Mutating a nanobody against galactitol-specific phosphotransferase enzyme IIB

Target, the galactitol-specific phosphotransferase enzyme IIB component: MKKVIVACGSGVATSQTVASKVSRLLNERNQSHIKVEVIDLKSLDSHIKDSAAYIAITKVDKQYPIPVINGIAFLTGMGMEQELQKVIDACK

Starting nanobody: QVQLVESGGGLVQPGGSLRLSCAASGFTLSNYLMTWVRQAPGKGPEWIATILPSGDTAYADSTKGRFTISRDNAKNTLYLQMTSLKPEDTALYYCARVDLRSTGIYAFDYRGPGTQVTVSS

Folding the sequences together gives this model.
């Protein structure tokens, strides 16, 4: 089981929307072993070691040792398929 | 009625700056996820920047610190401050309101007609 995380400062509903959308898309691709977890942005650094990827919906202003995925794509639909593939690839 | 009207585009030399405005009416801008999109002739639309109701922002890699999305809630207006403009930034720029219930290719329920930005020497 692989974990990816979604974090947002004060926009918990937005993070939950992204997580639900990504989980549904992964399930449609037979990738149900990938679990999407919503966390508080303040907790992000403590989750990095246990996560395969970080789906960002806010500005990312430092480097992380795991892939950073553009979470806005899942909200707008622009570039959504490309970003979903990055999630899948990060969990291989 | 929901309406979005962009302004502030024009002809500018490489390295120049412009501030685009998107005046919103018929809804409270700060309650929605708002997005700037650009479309160059013969190309598909390109996401540029988004501001969330929380005020958090996100940017496309192509802007790489040159563009800033912001809003003025008192004026119900969205902005895109562009600096260090390049010829490849030439495009029609429009703002769009996101609705996650939208059934279109993109989750935009309203967009403006756009404002042209042309970067040329």
């Amino acid at each position: 089981m692989k974990k990816v995380i979604v974090a947002c400062g004060s926009g918990v509903a937005t993070s939950q929307t992204v997580a639900s959308k990504v989980s549904r898309l992964l399930n449609e691709r037979n990738q149900s072993h990938i679990k999407v977890e919503v966390i508080d942005l303040k907790s992000l650094d403590s989750h990095i070691k246990d996560s395969a990827a970080y789906i960002a919906i806010t500005k990312v202003d430092k480097q992380y040792p795991i892939p950073v995925i553009n979470g806005i794509a899942f909200l707008t639909g622009m570039g959504m398929e490309q970003e979903l593939q990055k999630v899948i690839d990060a969990c291989k | 009625q929901v309406q979005l009207v962009e302004s502030g585009g024009g002809l500018v030399q490489p390295g120049g700056s412009l501030r685009l405005s998107c005046a919103a009416s018929g809804f409270t801008l700060s309650n929605y996820l708002m997005t700037w999109v650009r479309q160059a002739p013969g190309k598909g639309p390109e996401w540029i920047a988004t501001i969330l109701p929380s005020g958090d922002t996100a940017y496309a890699d192509s802007t790489k610190g040159r563009f800033t999305i912001s809003r003025d809630n008192a004026k119900n207006t969205l902005y895109l401050q562009m600096t260090s403009l390049k010829p490849e930034d030439t495009a029609l720029y429009y703002c769009a309101r996101v609705d996650l219930r939208s059934t279109g290719i993109y989750a935009f329920d309203y967009r403006g007609p756009g404002t042209q930005v042309t970067v040329s020497s």

The site centres on a largely hydrophobic patch of target residues: Ile72, Leu75, Thr76 and Met78. The nanobody covers it with its CDR loops and framework, while CDR2 also reaches target Thr58 and Lys59. Numbering is sequential along each chain, not by an antibody scheme. Every structure here, and every gain, loss or tie, is computed rather than measured. Each variant is made from and compared with the best design so far, the incumbent.

The first variant combines p.Thr50Ala, p.Thr57Ser and p.Ala58Leu in CDR2, and predicted affinity falls. Ala50 still touches target Ile72, and Leu58 extends onto target Ile57 and Thr58, but position 57 loses its backbone hydrogen bond with target Lys59. The added bulk may shift the loop.

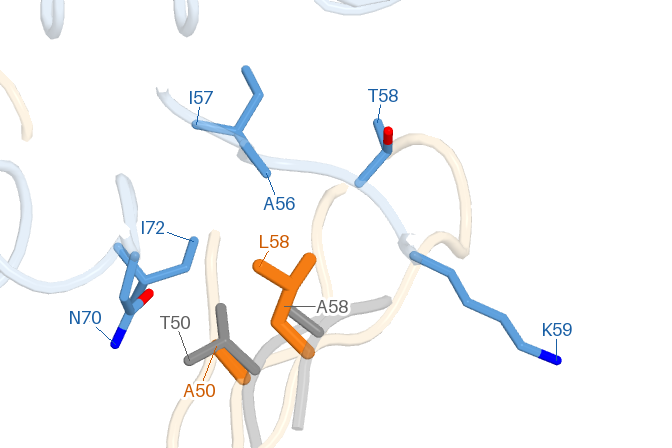
Mutations p.Ala58Leu and p.Thr50Ala near target Thr58 and Ile72, with old side chains gray, new ones orange and target residues blue. Only one of the repeated predictions is pictured each time, with dashes for its possible hydrogen bonds; the description keeps to bonds found in a majority of the models.

With p.Asp56Glu and p.Thr57Asn, predicted affinity rises. Asn57 keeps the backbone bond with target Lys59. Glu56 stays against target Thr58 and adds a hydrogen bond to the backbone of target Gly9, plausibly because its extra methylene brings the carboxylate within reach. This variant becomes the incumbent.

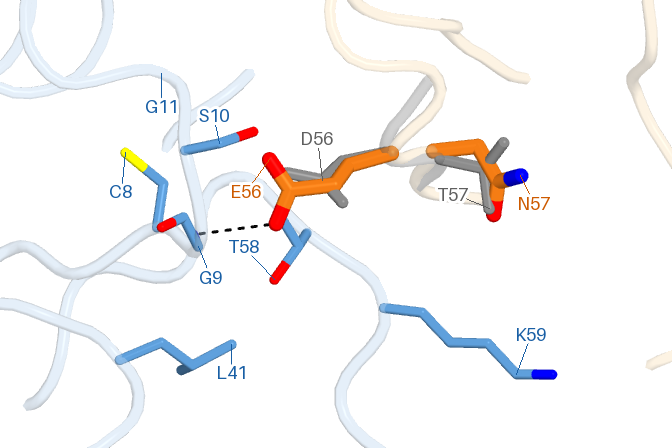
Mutations p.Asp56Glu and p.Thr57Asn near target Gly9, Thr58 and Lys59.

Pairing p.Thr50Val with p.Leu100Ile makes the modelled interaction much weaker. Val50 still meets target Ile72, but binder Ala58 no longer does. In CDR3, Ile100 keeps target Leu75 and loses target Thr17. New hydrogen bonds from the CDR3 backbone to target Lys21 appear, so the contacts do not readily explain so large a drop.

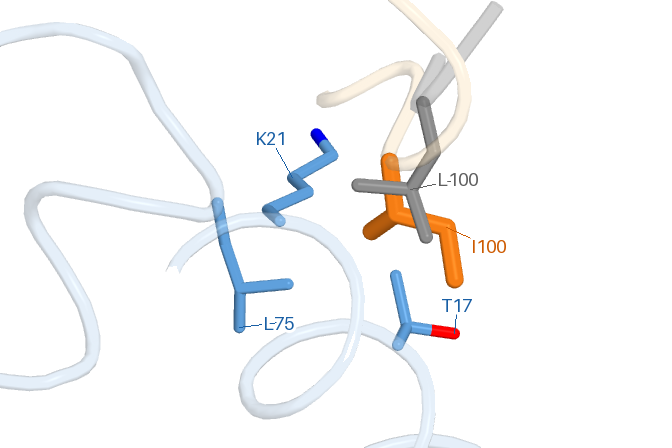
Mutation p.Leu100Ile beside target Thr17, Lys21 and Leu75.

A variant carrying p.Tyr106Glu and p.Ala107Thr is predicted to bind more weakly. The tyrosine lay against target Gly77 and Met78, whereas glutamate finds no stable partner. Thr107 bonds to the backbone of target Leu75 and Thr76, but binder Leu100 loses its packing. The lost nonpolar contact may outweigh the gains.

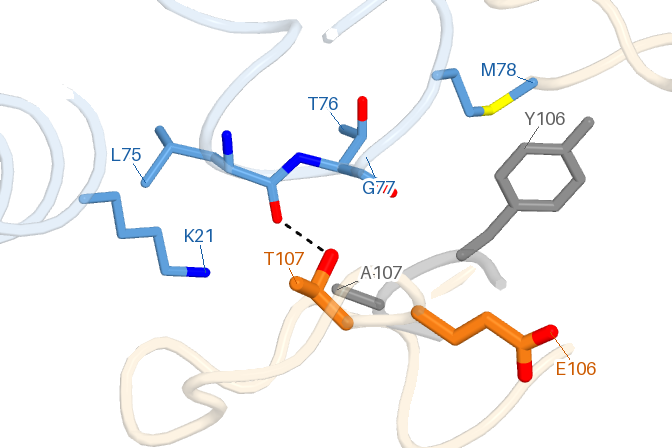
Mutations p.Ala107Thr and p.Tyr106Glu along target Leu75 to Met78.

Predicted affinity falls sharply with p.Glu56His and p.Val98Asn. Position 98 only grazes the target before and after. His56 stays on target Thr58 but lacks the bond to target Gly9, and binder Asn57 loses its backbone bond with target Lys59, suggesting a loosened CDR2.

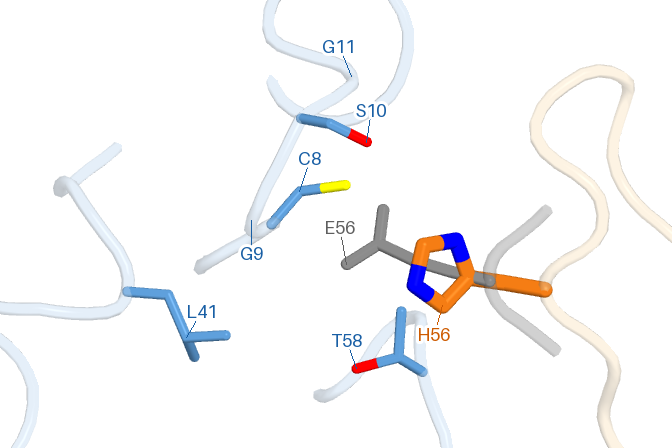
Mutation p.Glu56His near target Gly9 and Thr58.

After p.Thr50Gln and p.Phe108Leu, the modelled interaction gets far weaker. No reliable pose emerges, leaving only the old contacts as clues. Binder Thr50 rests on target Ile72, where glutamine may be too long, and leucine may not replace the Phe108 ring over target Thr76 and Met78.

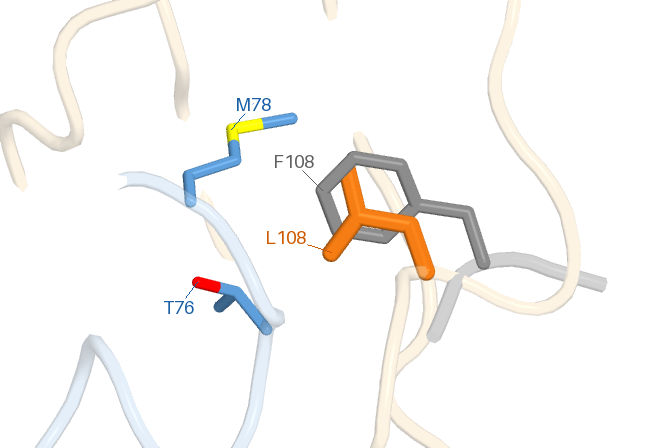
Mutation p.Phe108Leu beside target Thr76 and Met78.

The combination of p.Thr35His and p.Thr50Tyr is predicted to bind much more weakly, and its placement is uncertain. In the incumbent, Thr35 of CDR1 just brushes target Thr76, while Thr50 meets target Ile72. Rings at these positions could crowd the interface.

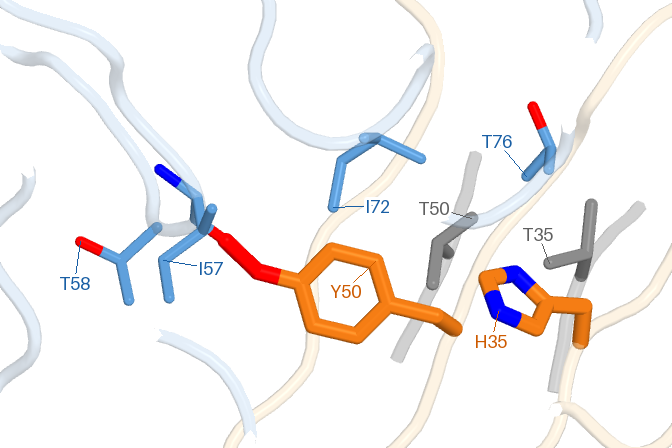
Mutations p.Thr50Tyr and p.Thr35His near target Ile72 and Thr76.

With p.Ala58Ser and p.Ala107Pro, predicted affinity falls steeply, and the complex cannot be modelled with confidence. Binder Ala107 shares a backbone hydrogen bond with target Thr76, which proline, rigid and lacking an amide hydrogen, might disrupt. Serine also brings a hydroxyl to a position facing nonpolar target Ile72.

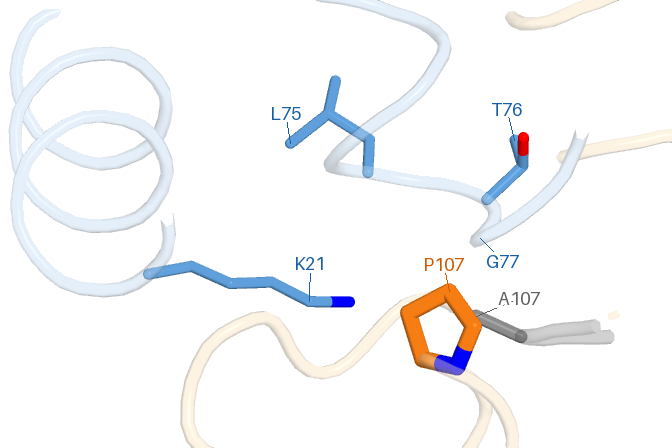
Mutation p.Ala107Pro beside target Leu75, Thr76 and Gly77.

Introducing p.Glu56Asn and p.Leu100Gln leaves predicted affinity about unchanged. Asn56 gives up the bond to target Gly9, while Gln100 keeps touching target Thr17 and trades packing on target Leu75 for a hydrogen bond to its backbone. Loss and gain may cancel, and the incumbent stays.

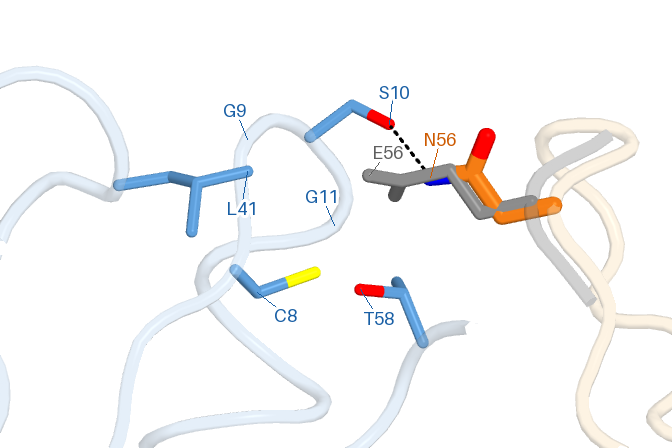
Mutation p.Glu56Asn near target Gly9 and Thr58.

Together, p.Glu56Arg, p.Tyr106Asn and p.Phe108Lys make the modelled interaction far weaker, with no dependable pose. They reverse the charge facing target Gly9 and replace the aromatic rings on target Met78 with polar or charged groups. Either change could be costly.

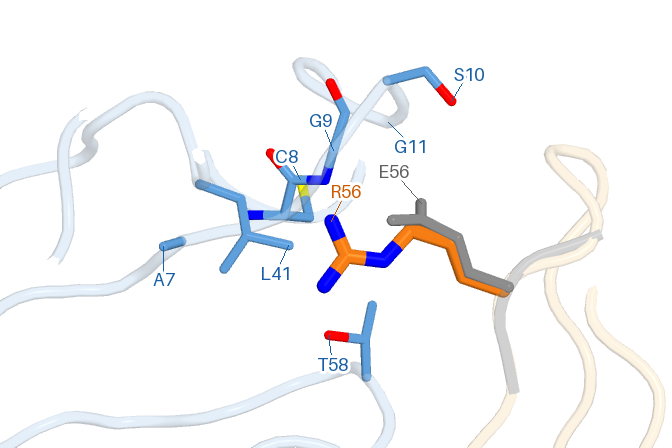
Mutation p.Glu56Arg near target Gly9 and Thr58, with the variant laid onto the earlier design's pose.

The variant with p.Thr103Asn and p.Ile105Ala is predicted to bind more tightly. Thr103 had no lasting contact, but Asn103 hydrogen-bonds to target Lys21 and Arg24, its amide oxygen being a likely acceptor for these basic side chains. Position 105 remains peripheral. The CDR3 backbone gains bonds to target Lys21 and Thr76, although some packing on target Thr17, Gly77 and Met78 goes. Both mutations are carried forward.

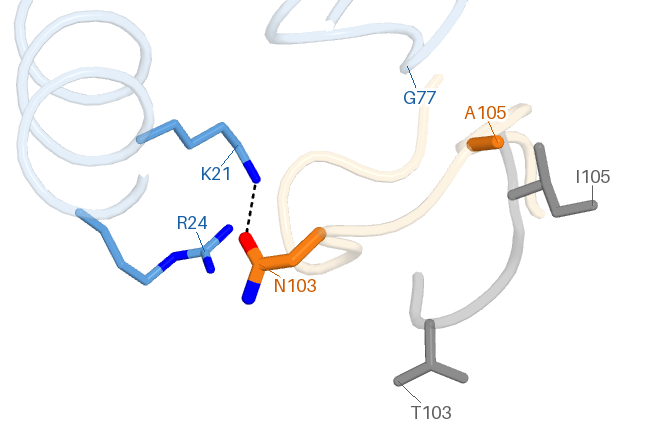
Mutations p.Thr103Asn and p.Ile105Ala near target Lys21, Arg24 and Gly77, with the old binder laid onto the new pose.

On adding p.Leu33Val, p.Leu52Ile and p.Leu100Glu, the modelled interaction gets stronger. Val33 and Ile52 preserve contacts with target Leu75 and Thr14, respectively. Glu100 exchanges packing on target Leu75 for a hydrogen bond to target Thr17, whose hydroxyl suits a carboxylate. In CDR2, Ser54 now touches target Ser10, and Glu56 extends its bonding to the backbone of target Ser10 and Gly11. The credit cannot be divided, and all three mutations join the incumbent.

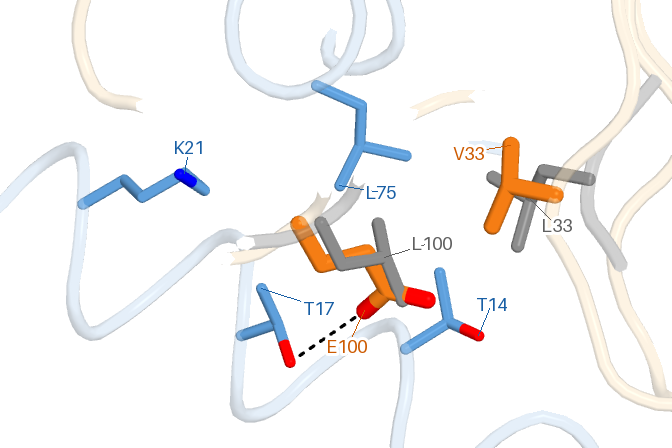
Mutations p.Leu100Glu and p.Leu33Val near target Thr17, Lys21 and Leu75.

Predicted affinity falls when the reversion p.Val33Leu accompanies p.Pro53Thr. Position 33 still meets target Leu75, and position 53 still only skims target Thr14. However, binder Glu100 loses its bond to target Thr17, which hints at an indirect effect on loop position.

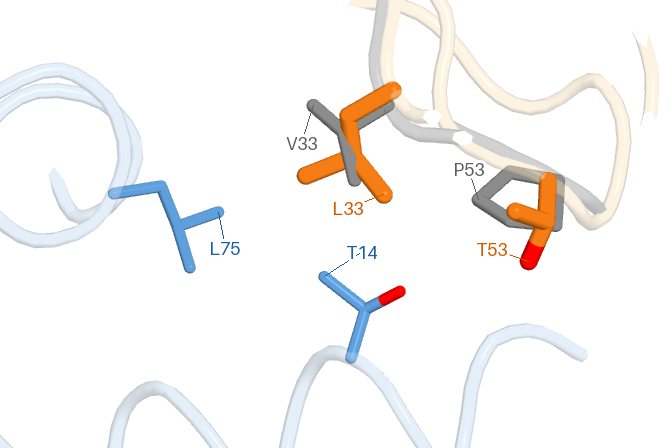
Mutations p.Val33Leu and p.Pro53Thr near target Thr14 and Leu75.

A variant bearing p.Thr50Met and p.Glu56Ile is predicted to bind far more weakly, and its pose is unresolved. Isoleucine's side chain cannot reproduce the glutamate's hydrogen bonds to the target loop from Gly9 to Gly11, and methionine may be too long for the space beside target Ile72.

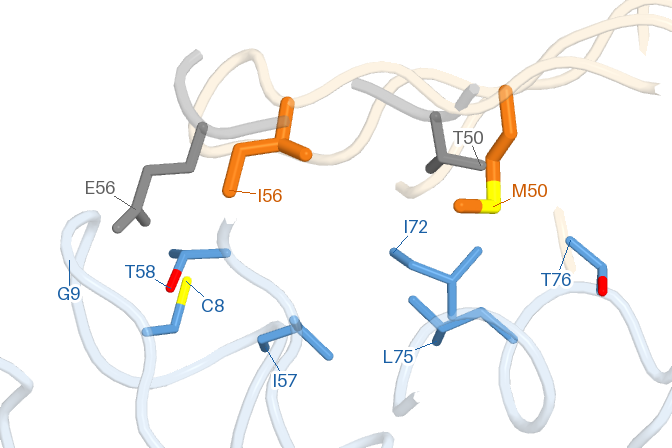
Mutations p.Glu56Ile and p.Thr50Met near target Gly9, Thr58 and Ile72.

With p.Ile52Tyr, p.Ser102Glu and p.Asn103Asp, the modelled interaction gets much weaker, and no trustworthy structure results. Acids might seem good partners for target Lys21 and Arg24, but binder Ser102 bonds through its backbone and Asn103 already engages both. Tyrosine might also crowd target Thr14. The cause remains open.

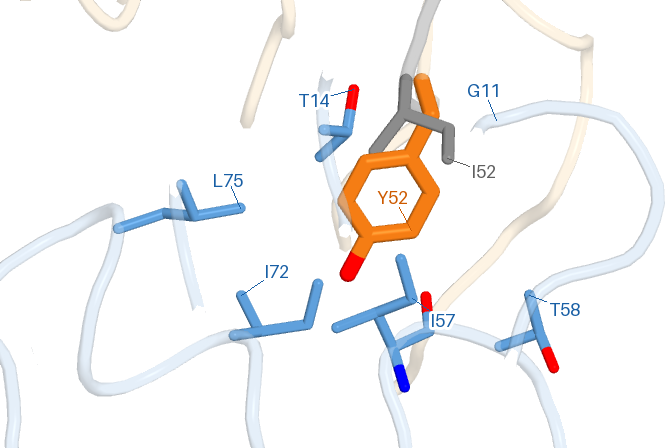
Mutation p.Ile52Tyr near target Thr14, with the variant laid onto the earlier design's pose.

A large fall in predicted affinity follows p.Val33Thr, p.Val98Trp and p.Glu100Thr. The new contacts are uncertain, but both valines sit on target Leu75 in the incumbent, where polarity or bulk may fit poorly. Thr100 may also be too short to reach target Thr17.

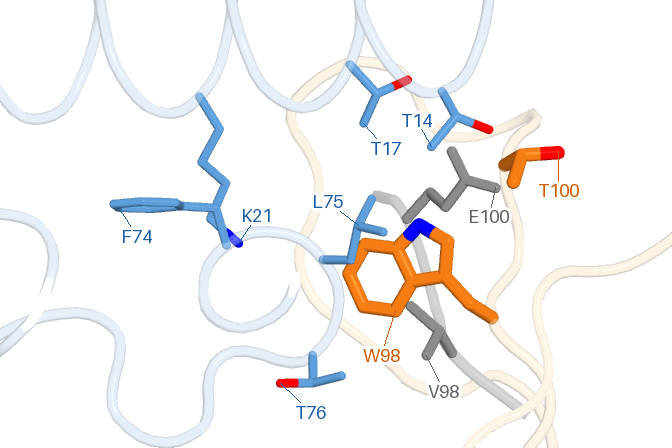
Mutations p.Val98Trp and p.Glu100Thr near target Thr17, Lys21 and Leu75.

Combining p.Glu56Thr, p.Glu100Gln and p.Ala107Ser greatly weakens the modelled interaction and leaves the binding mode in doubt. The carboxylates that bond to the target's Gly9 loop and Thr17 disappear together, a plausible cost, though the added hydroxyl near target Thr76 could contribute.

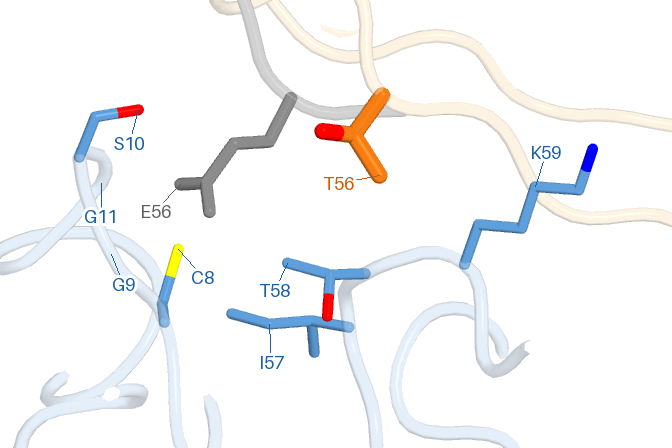
Mutation p.Glu56Thr near target Gly9, Ser10, Gly11 and Thr58.

With p.Ala58Asp, p.Glu100Leu and p.Asn103Glu, predicted affinity falls a long way. Glu103 forms a salt bridge with target Arg24 but lacks the asparagine's bond to target Lys21. Leu100 touches target Thr17 without bonding to it, Asp58 loses target Ile72, and binder Trp47 leaves target Asn70. The salt bridge apparently cannot offset these losses.

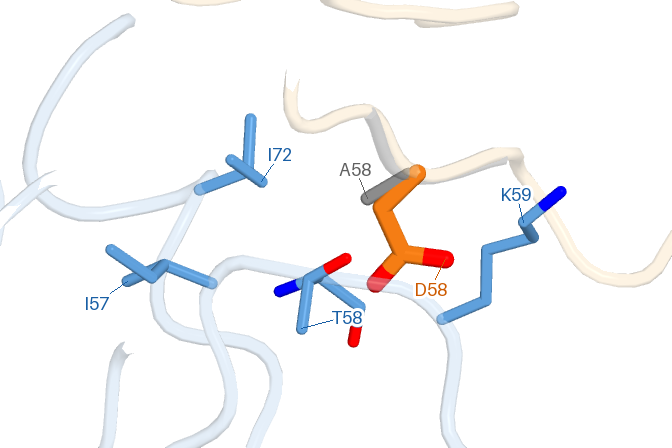
Mutation p.Ala58Asp near target Thr58 and Ile72.

The best design carries p.Leu33Val, p.Leu52Ile, p.Asp56Glu, p.Thr57Asn, p.Leu100Glu, p.Thr103Asn and p.Ile105Ala. It is predicted to bind far more tightly than the starting nanobody, through a confidently modelled interface.

Its sequence: QVQLVESGGGLVQPGGSLRLSCAASGFTLSNYVMTWVRQAPGKGPEWIATIIPSGENAYADSTKGRFTISRDNAKNTLYLQMTSLKPEDTALYYCARVDERSNGAYAFDYRGPGTQVTVSS

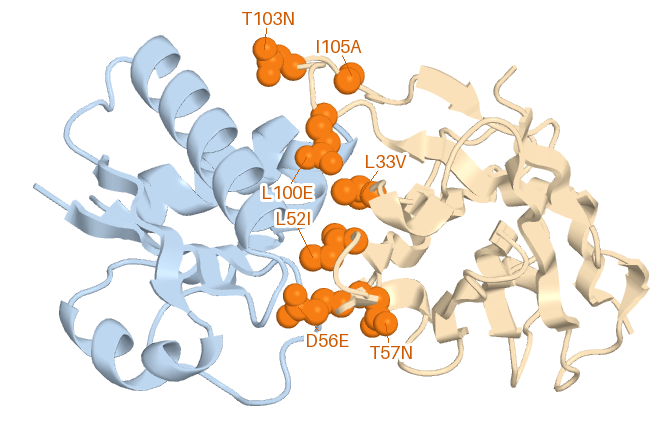
The final complex, with the target pale blue, the binder pale orange and side chains that differ from the start as orange spheres.

The predictions favor a binder with a close-fitting nonpolar centre and hydrogen bonds around it, although no mutation was tested alone. At the centre, binder Trp47, Tyr106 and Phe108 supply aromatic rings for target Met78, while Val33 and Val98 cover target Leu75, and the small Thr50 and Ala58 meet target Ile72. At the edges, the favored residues are glutamate at 56 for the target backbone from Gly9 to Gly11, glutamate at 100 for target Thr17, and neutral asparagine at 103 for target Lys21 and Arg24.

The models also favor preserving the binder's backbone bonds, from position 57 to target Lys59, from 100 and 102 to target Lys21, and from 106 and 107 to target Thr76. They argue against replacing binder Thr50, removing the rings at 106 and 108, adding bulk at 52, 58 or 98, placing proline at 107, or putting acids at 102 and 103 merely because the facing helix is basic.